Scientist: The target is upstream transcription factor 1 from Boreoeutheria, possibly just one domain of it, and the binder is an 86-residue minibinder.

The target sequence is: MLRVAVLRQSHTVPTVSFSELRQLLASGRARLFDVRSREEAAAGTIPGALNIPVSELEMALNMDPAAFQTSYCAEKPKLEDKNLIFFCQMGRRGLQATQLAQGLGYTGARNYAGAYKEWLEKEG

The starting design is: EEEEDDDEEDDDMNYPDLYALAEQLGEAARLTLRQLRNIVNQAYYLARRSRRRMRRYLRRIRRQKGLPREFMRKIRRMVRRLLRAQ

Modelled complex:
Amino acid sequence: MLRVAVLRQSHTVPTVSFSELRQLLASGRARLFDVRSREEAAAGTIPGALNIPVSELEMALNMDPAAFQTSYCAEKPKLEDKNLIFFCQMGRRGLQATQLAQGLGYTGARNYAGAYKEWLEKEG
Amino acid sequence: EEEEDDDEEDDDMNYPDLYALAEQLGEAARLTLRQLRNIVNQAYYLARRSRRRMRRYLRRIRRQKGLPREFMRKIRRMVRRLLRAQ
Repeated sequence: MLRVAVLRQSHTVPTVSFSELRQLLASGRARLFDVRSREEAAAGTIPGALNIPVSELEMALNMDPAAFQTSYCAEKPKLEDKNLIFFCQMGRRGLQATQLAQGLGYTGARNYAGAYKEWLEKEG
Repeated sequence: EEEEDDDEEDDDMNYPDLYALAEQLGEAARLTLRQLRNIVNQAYYLARRSRRRMRRYLRRIRRQKGLPREFMRKIRRMVRRLLRAQ
């Protein structure tokens, strides 16, 4: 009864489905972060995604905004921003990135768990 | 020489065409390939909300990085292609 409800307070990350992701992208309200390697992103990514490999994501999100702009040529996300969506090839790095961003105070961070594999399958 | 037809050769003009842009820009721009990809994608992200926001962003990047006008045209063409493909 209530014990099941208490167990559901585990620290899971928010996710986004493929259909919700498409809706957010069509409205222009999602900021997409490809956390795969530089080489993976160079071979193709979800349109509009910024490539910040998960190995450097903590450093990137700790930069001041001017340094982030210089390095990534994009505005650094604000802590209050909604729909900061992280994805990788298969899902693991995207989960890691979402957890990292939330730990840094980006409460609007979400994981596209279907990842680039699913995107290619359904849009490719 | 040759025809000056304003052909837009988009068949192979995806993200991989960034090597051509980097070569064209030379060392004066000091942009990495990742930075070029991020510029295209950020411009696309902004354009989906407002073309005015995209133009303001591209003006800022051009000024900050000292980029030629030809760079702006190439980026806008790539963004236009991305907007159509959705």

Where do they meet?

Colleague: The site includes the target's helical Arg38 and Ala42, the loop from Thr45 to Pro53, and the stretch from Gln69 to Ala74. The binder faces it mainly with helix 2. All structures and binding outcomes here are computed predictions, not measurements.

Scientist: What happens with Arg48 to Pro, in the binder's helix 2?

Colleague: It is predicted to impair binding severely. Arg48 hydrogen-bonds to the backbone of target Leu25 and Ala26 and rests against Ala26. The mutant has no reliable placement, perhaps because proline cannot donate those bonds and tends to disrupt helices.

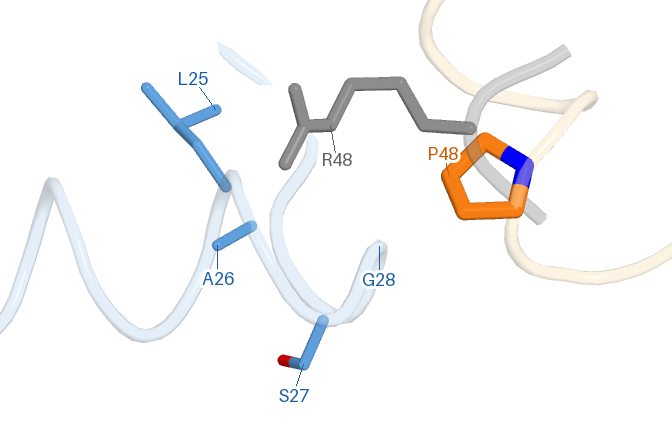
Arg48 to Pro near target Leu25 to Gly28, with the old side chain gray, the new one orange and target residues blue. Dashes in these pictures mark polar contacts in a single prediction; a bond that most other predictions lack is treated as absent in the text.

Scientist: And Gln35 to Phe, in the same helix?

Colleague: That replacement is predicted to impair binding. Gln35 hydrogen-bonds to the backbone of target Thr70 and Ser71 and touches Cys73. How the mutant sits is uncertain, but a phenyl ring has no polar group to supply those bonds.

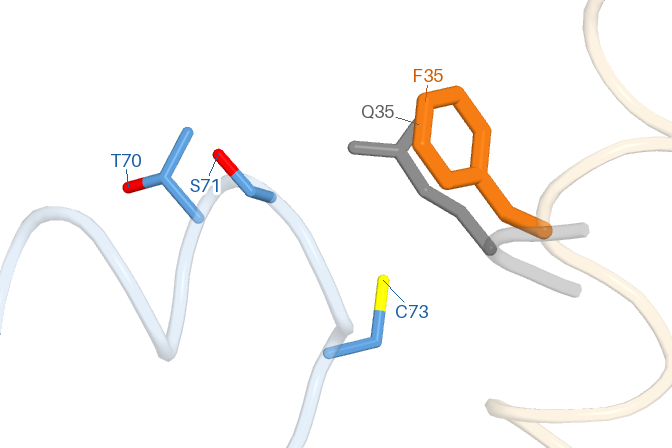
Gln35 to Phe beside target Thr70, Ser71 and Cys73.

Scientist: What about Asn38 to Asp, midway along helix 2?

Colleague: Binding is predicted to be greatly impaired. Asn38 lies against target Leu50 and hydrogen-bonds to the backbone of Asn51 and Tyr72, whereas the mutant finds no convincing fit. Aspartate keeps the shape but trades a donor for a negative charge, probably a poor match for backbone carbonyls.

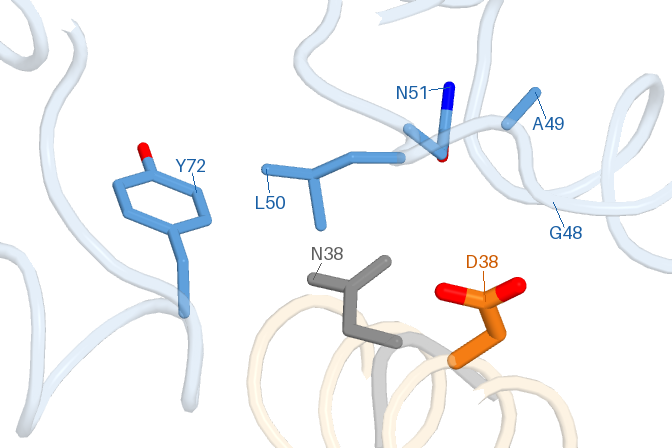
Asn38 to Asp among target Leu50, Asn51 and Tyr72.

Scientist: How does Lys65 to Asn fare, in helix 3?

Colleague: It is predicted to impair binding. Lys65 donates a hydrogen bond to the backbone of target Thr70. Asparagine may be too short to reach, though the mutant's contacts cannot be read reliably.

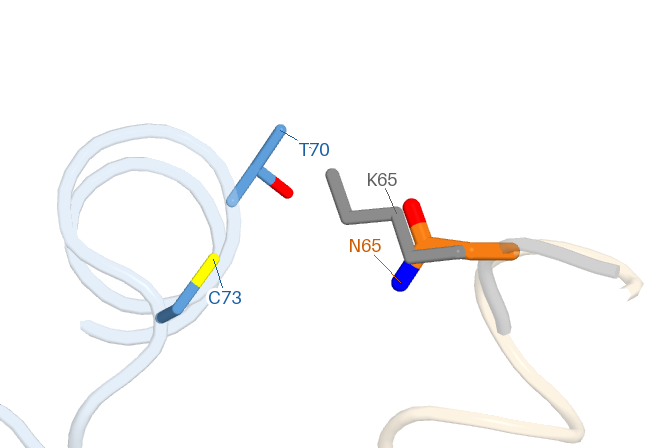
Lys65 to Asn near target Thr70 and Cys73.

Scientist: Back in helix 2, what does Tyr44 to Thr do?

Colleague: The prediction is that it impairs binding sharply. The ring covers target Pro47 and Gly48, and without it no clear bound arrangement emerges. Threonine likely covers too little of that loop, and it also favors helices less.

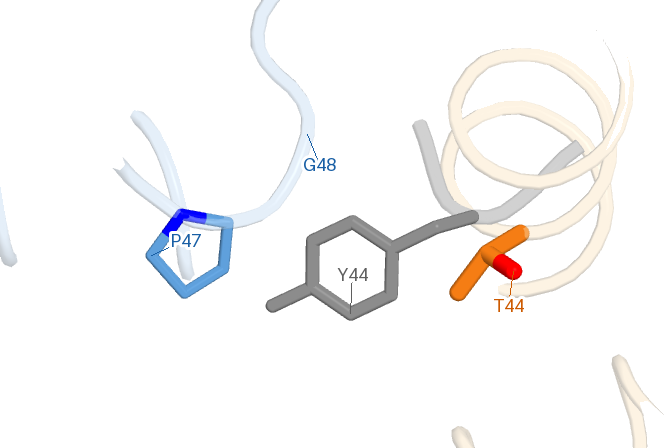
Tyr44 to Thr beside target Pro47 and Gly48.

Scientist: And Leu25 to Phe, in the binder's helix 1?

Colleague: Predicted binding is essentially unchanged. Neither side chain keeps a contact with the target. Elsewhere, binder Arg34 comes near the like charge of target Arg38, and binder Leu82 leaves target Pro47. The start remains the running best.

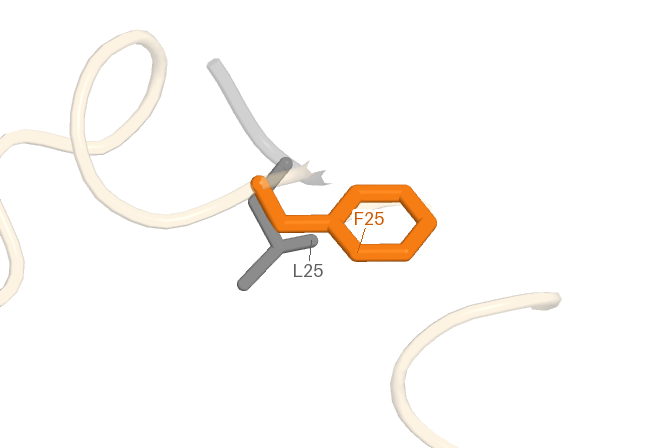
Leu25 to Phe, with no target residue close enough to draw.

Scientist: What comes of Arg37 to Lys, in helix 2?

Colleague: It is predicted to impair binding heavily. Arg37 leans on target Ala42, and the mutant cannot be placed with confidence. Keeping the positive charge is apparently not enough, but the contacts don't explain so large a loss.

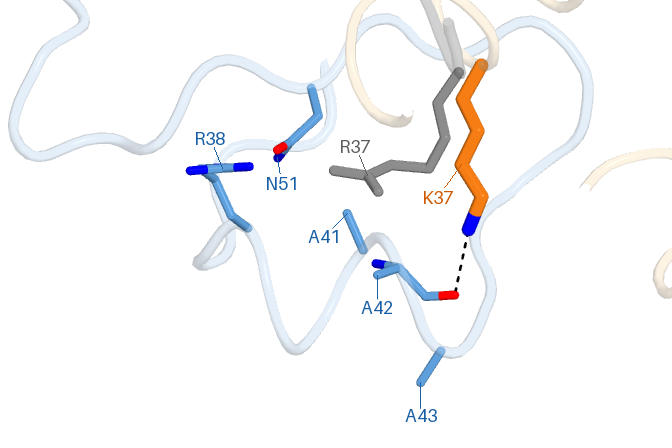
Arg37 to Lys near target Arg38, Ala41, Ala42 and Asn51.

Scientist: How about Gln64 to Met, in helix 3?

Colleague: This is predicted to impair binding. Gln64 only grazes target Gln69 and Thr70, while methionine settles against both. However, binder Tyr44 loses target Gly48 and binder Leu82 loses target Pro47, so the local gain may cost a better fit elsewhere.

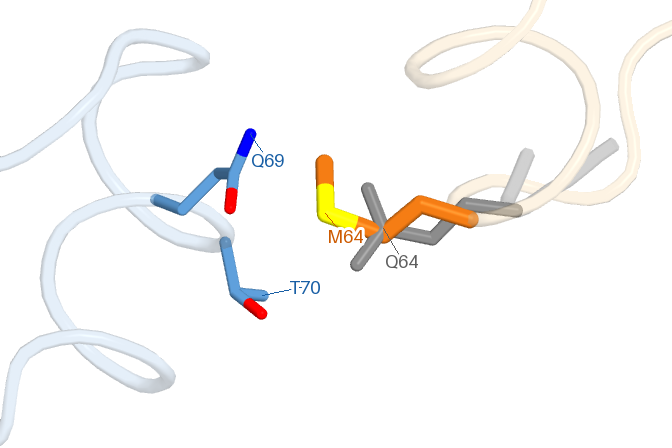
Gln64 to Met beside target Gln69 and Thr70.

Scientist: And Arg60 to Leu, on that same helix?

Colleague: A large impairment of binding is predicted. Arg60 makes only glancing contact with target Gln69, yet the mutant has no dependable bound position. That light contact doesn't account for the result.

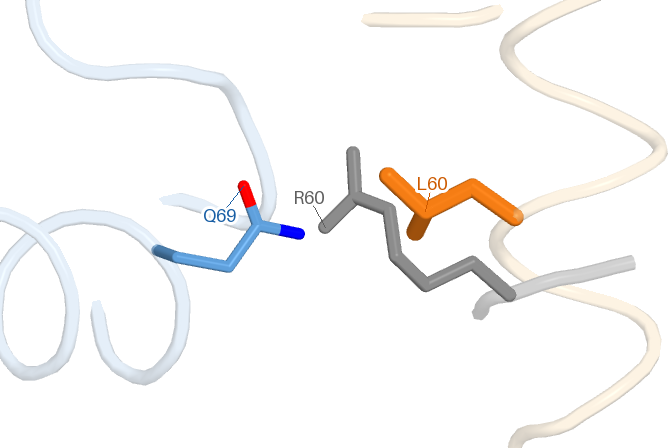
Arg60 to Leu near target Gln69, with the mutant laid onto the earlier design's pose.

Scientist: What does Arg48 to Met give, in helix 2?

Colleague: It is predicted to impair binding, though less than proline. Methionine nestles against target Leu25 and Ala26 but cannot hydrogen-bond to their backbone as arginine does. Binder Asn41 also stops packing against target Ala49, and binder Leu82 against target Pro47. Nonpolar contact seems an incomplete substitute here.

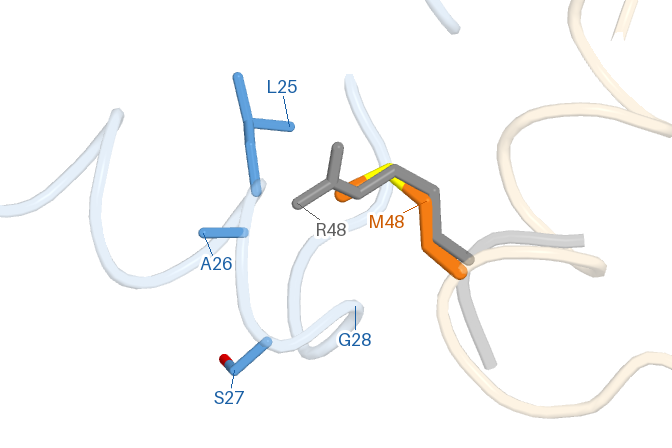
Arg48 to Met near target Leu25 to Gly28.

Scientist: What about Tyr57 to Val, in helix 3?

Colleague: That replacement is predicted to impair binding greatly. Tyr57 touches target Cys73 and hydrogen-bonds to its backbone. The mutant's placement is unresolved, plausibly because valine has neither the reach nor the hydroxyl.

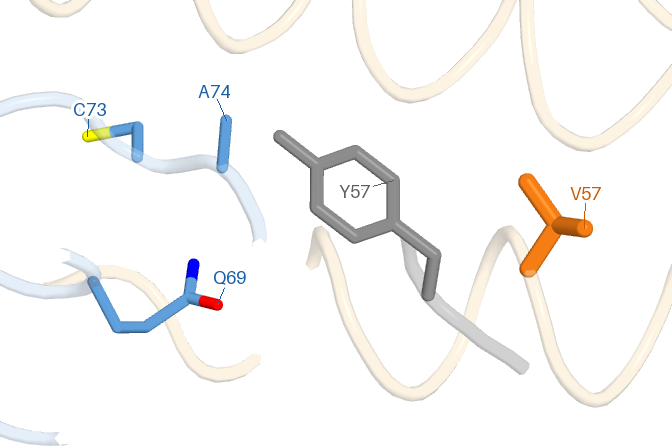
Tyr57 to Val near target Gln69, Cys73 and Ala74.

Scientist: And the binder's Asn38 to Arg?

Colleague: Predicted binding is severely impaired, and no trustworthy complex results. Arginine can donate hydrogen bonds, but is probably too long for the spot where asparagine links the backbone of target Asn51 and Tyr72.

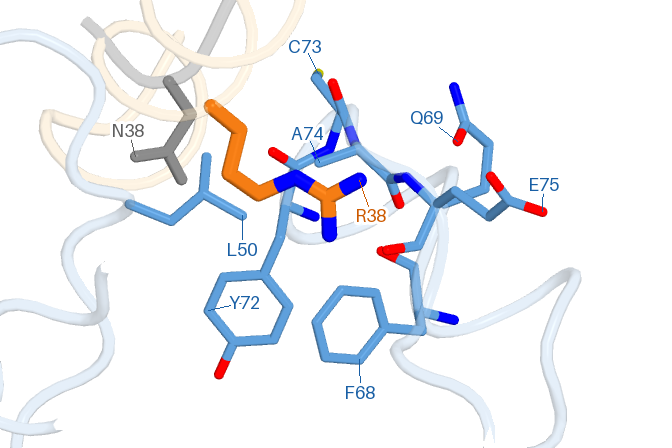
Asn38 to Arg near target Leu50, Tyr72 and Cys73, with the mutant laid onto the earlier design's pose.

Scientist: How does Arg34 to Gln fare, in helix 2?

Colleague: It is predicted to improve binding greatly, and this mutant becomes the running best. Arg34 forms a salt bridge with target Glu56 but lies against target Arg38, another positive residue. Glutamine gives up the bridge, hydrogen-bonds to target Arg38 and the backbone of Asn51, and fits against both. Binder Arg37 also gains a bond to the backbone of target Ala42. The neutral amide likely turns charge repulsion into useful pairing.

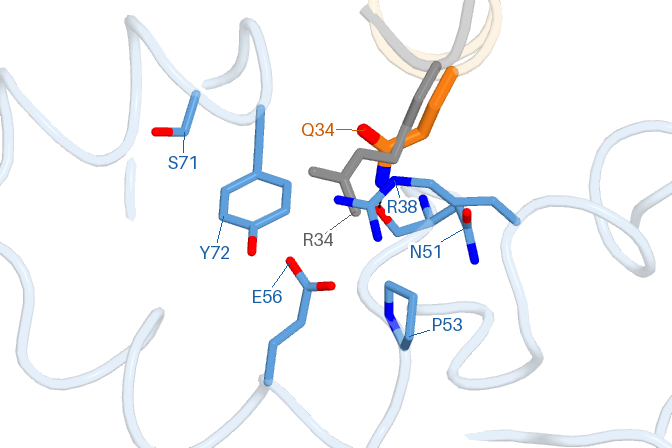
Arg34 to Gln among target Arg38, Asn51 and Glu56.

Scientist: With Gln34 kept, what does Arg37 to Ile do?

Colleague: It is predicted to improve binding, and is carried forward. Isoleucine stays against target Ala42 without arginine's backbone bond. Packing is lost between binder Asn41 and target Ala49, and between binder Ile61 and target Cys73, so the contacts alone don't explain the gain. A compact nonpolar side chain may suit alanine better than a flexible charged one, although the lysine mutant lacks Gln34 and is not directly comparable.

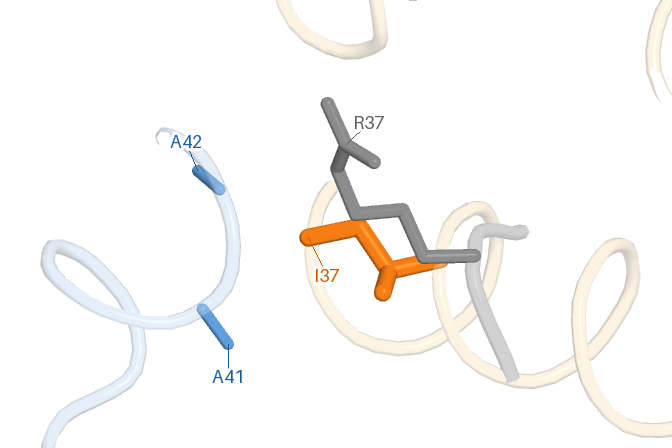
Arg37 to Ile beside target Ala41 and Ala42.

Scientist: And Glu27 to Leu, in the binder's loop before helix 2?

Colleague: Binding is predicted to improve, so Leu27 joins the running best. Neither residue holds a lasting contact with the target. The effect may be indirect, through loop shape or overall charge.

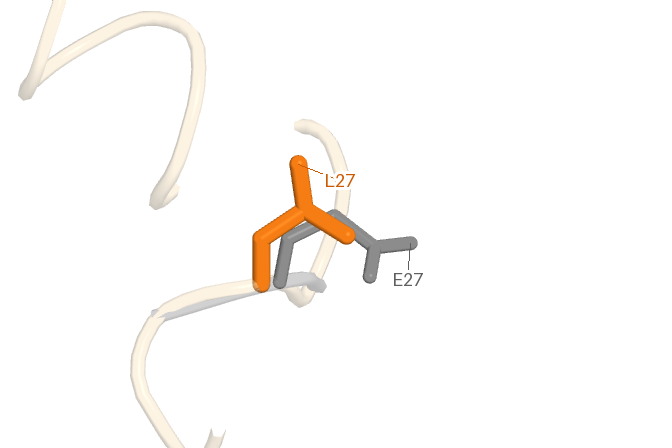
Glu27 to Leu, with no target residue close enough to draw.

Scientist: What happens with Asn38 to Met, in helix 2?

Colleague: It is predicted to impair binding sharply, and the running best stands. Methionine touches target Leu50 and Tyr72 but loses asparagine's backbone bonds to Asn51 and Tyr72. Binder Leu33 and Gln34 also come away from target Ala42 and Tyr72 respectively, and binder Gln35 loses its bond to target Thr70. Together with aspartate and arginine, this suggests the position needs a small, neutral amide.

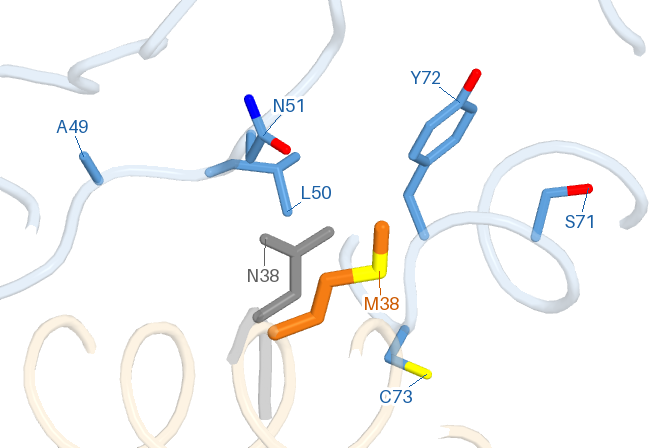
Asn38 to Met among target Leu50, Asn51 and Tyr72.

Scientist: Which design is best overall?

Colleague: The one carrying Arg34 to Gln, Arg37 to Ile and Glu27 to Leu. Together they are predicted to improve binding greatly over the start, with a confidently modelled interface.

Its sequence is: EEEEDDDEEDDDMNYPDLYALAEQLGLAARLTLQQLINIVNQAYYLARRSRRRMRRYLRRIRRQKGLPREFMRKIRRMVRRLLRAQ

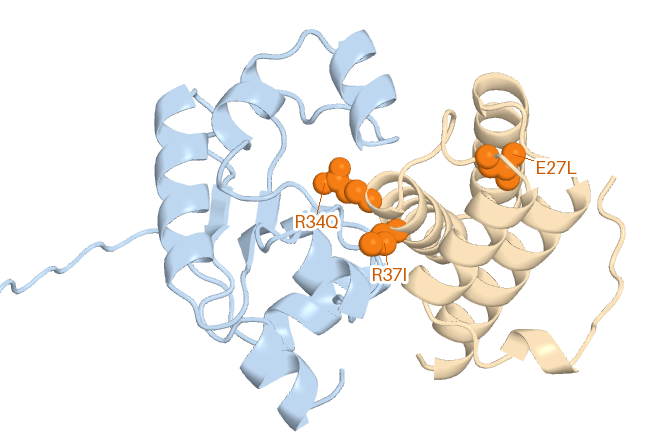
The whole final complex, with the target pale blue, the binder pale orange and side chains that differ from the start as orange spheres.

Scientist: So what does this target want from a binder?

Colleague: The predictions favor a helix that offers neutral amides to the target's exposed backbone: binder Gln34 to target Asn51, Gln35 to Thr70 and Ser71, Asn38 to Asn51 and Tyr72, and the unvaried Asn41 to Gly48. Around these, they favor binder Ile37 on target Ala42, binder Tyr44 over target Pro47 and Gly48, and binder Tyr57 reaching the backbone of target Cys73. They also favor Leu27, Arg48, Arg60, Gln64 and Lys65 in the binder, though none makes a firm contact in the final complex. They disfavor a positive charge at binder position 34 beside target Arg38, lysine at 37, proline in the contact helix, small residues in place of those tyrosines, and trading the amides at 35 and 38 for charged or nonpolar groups.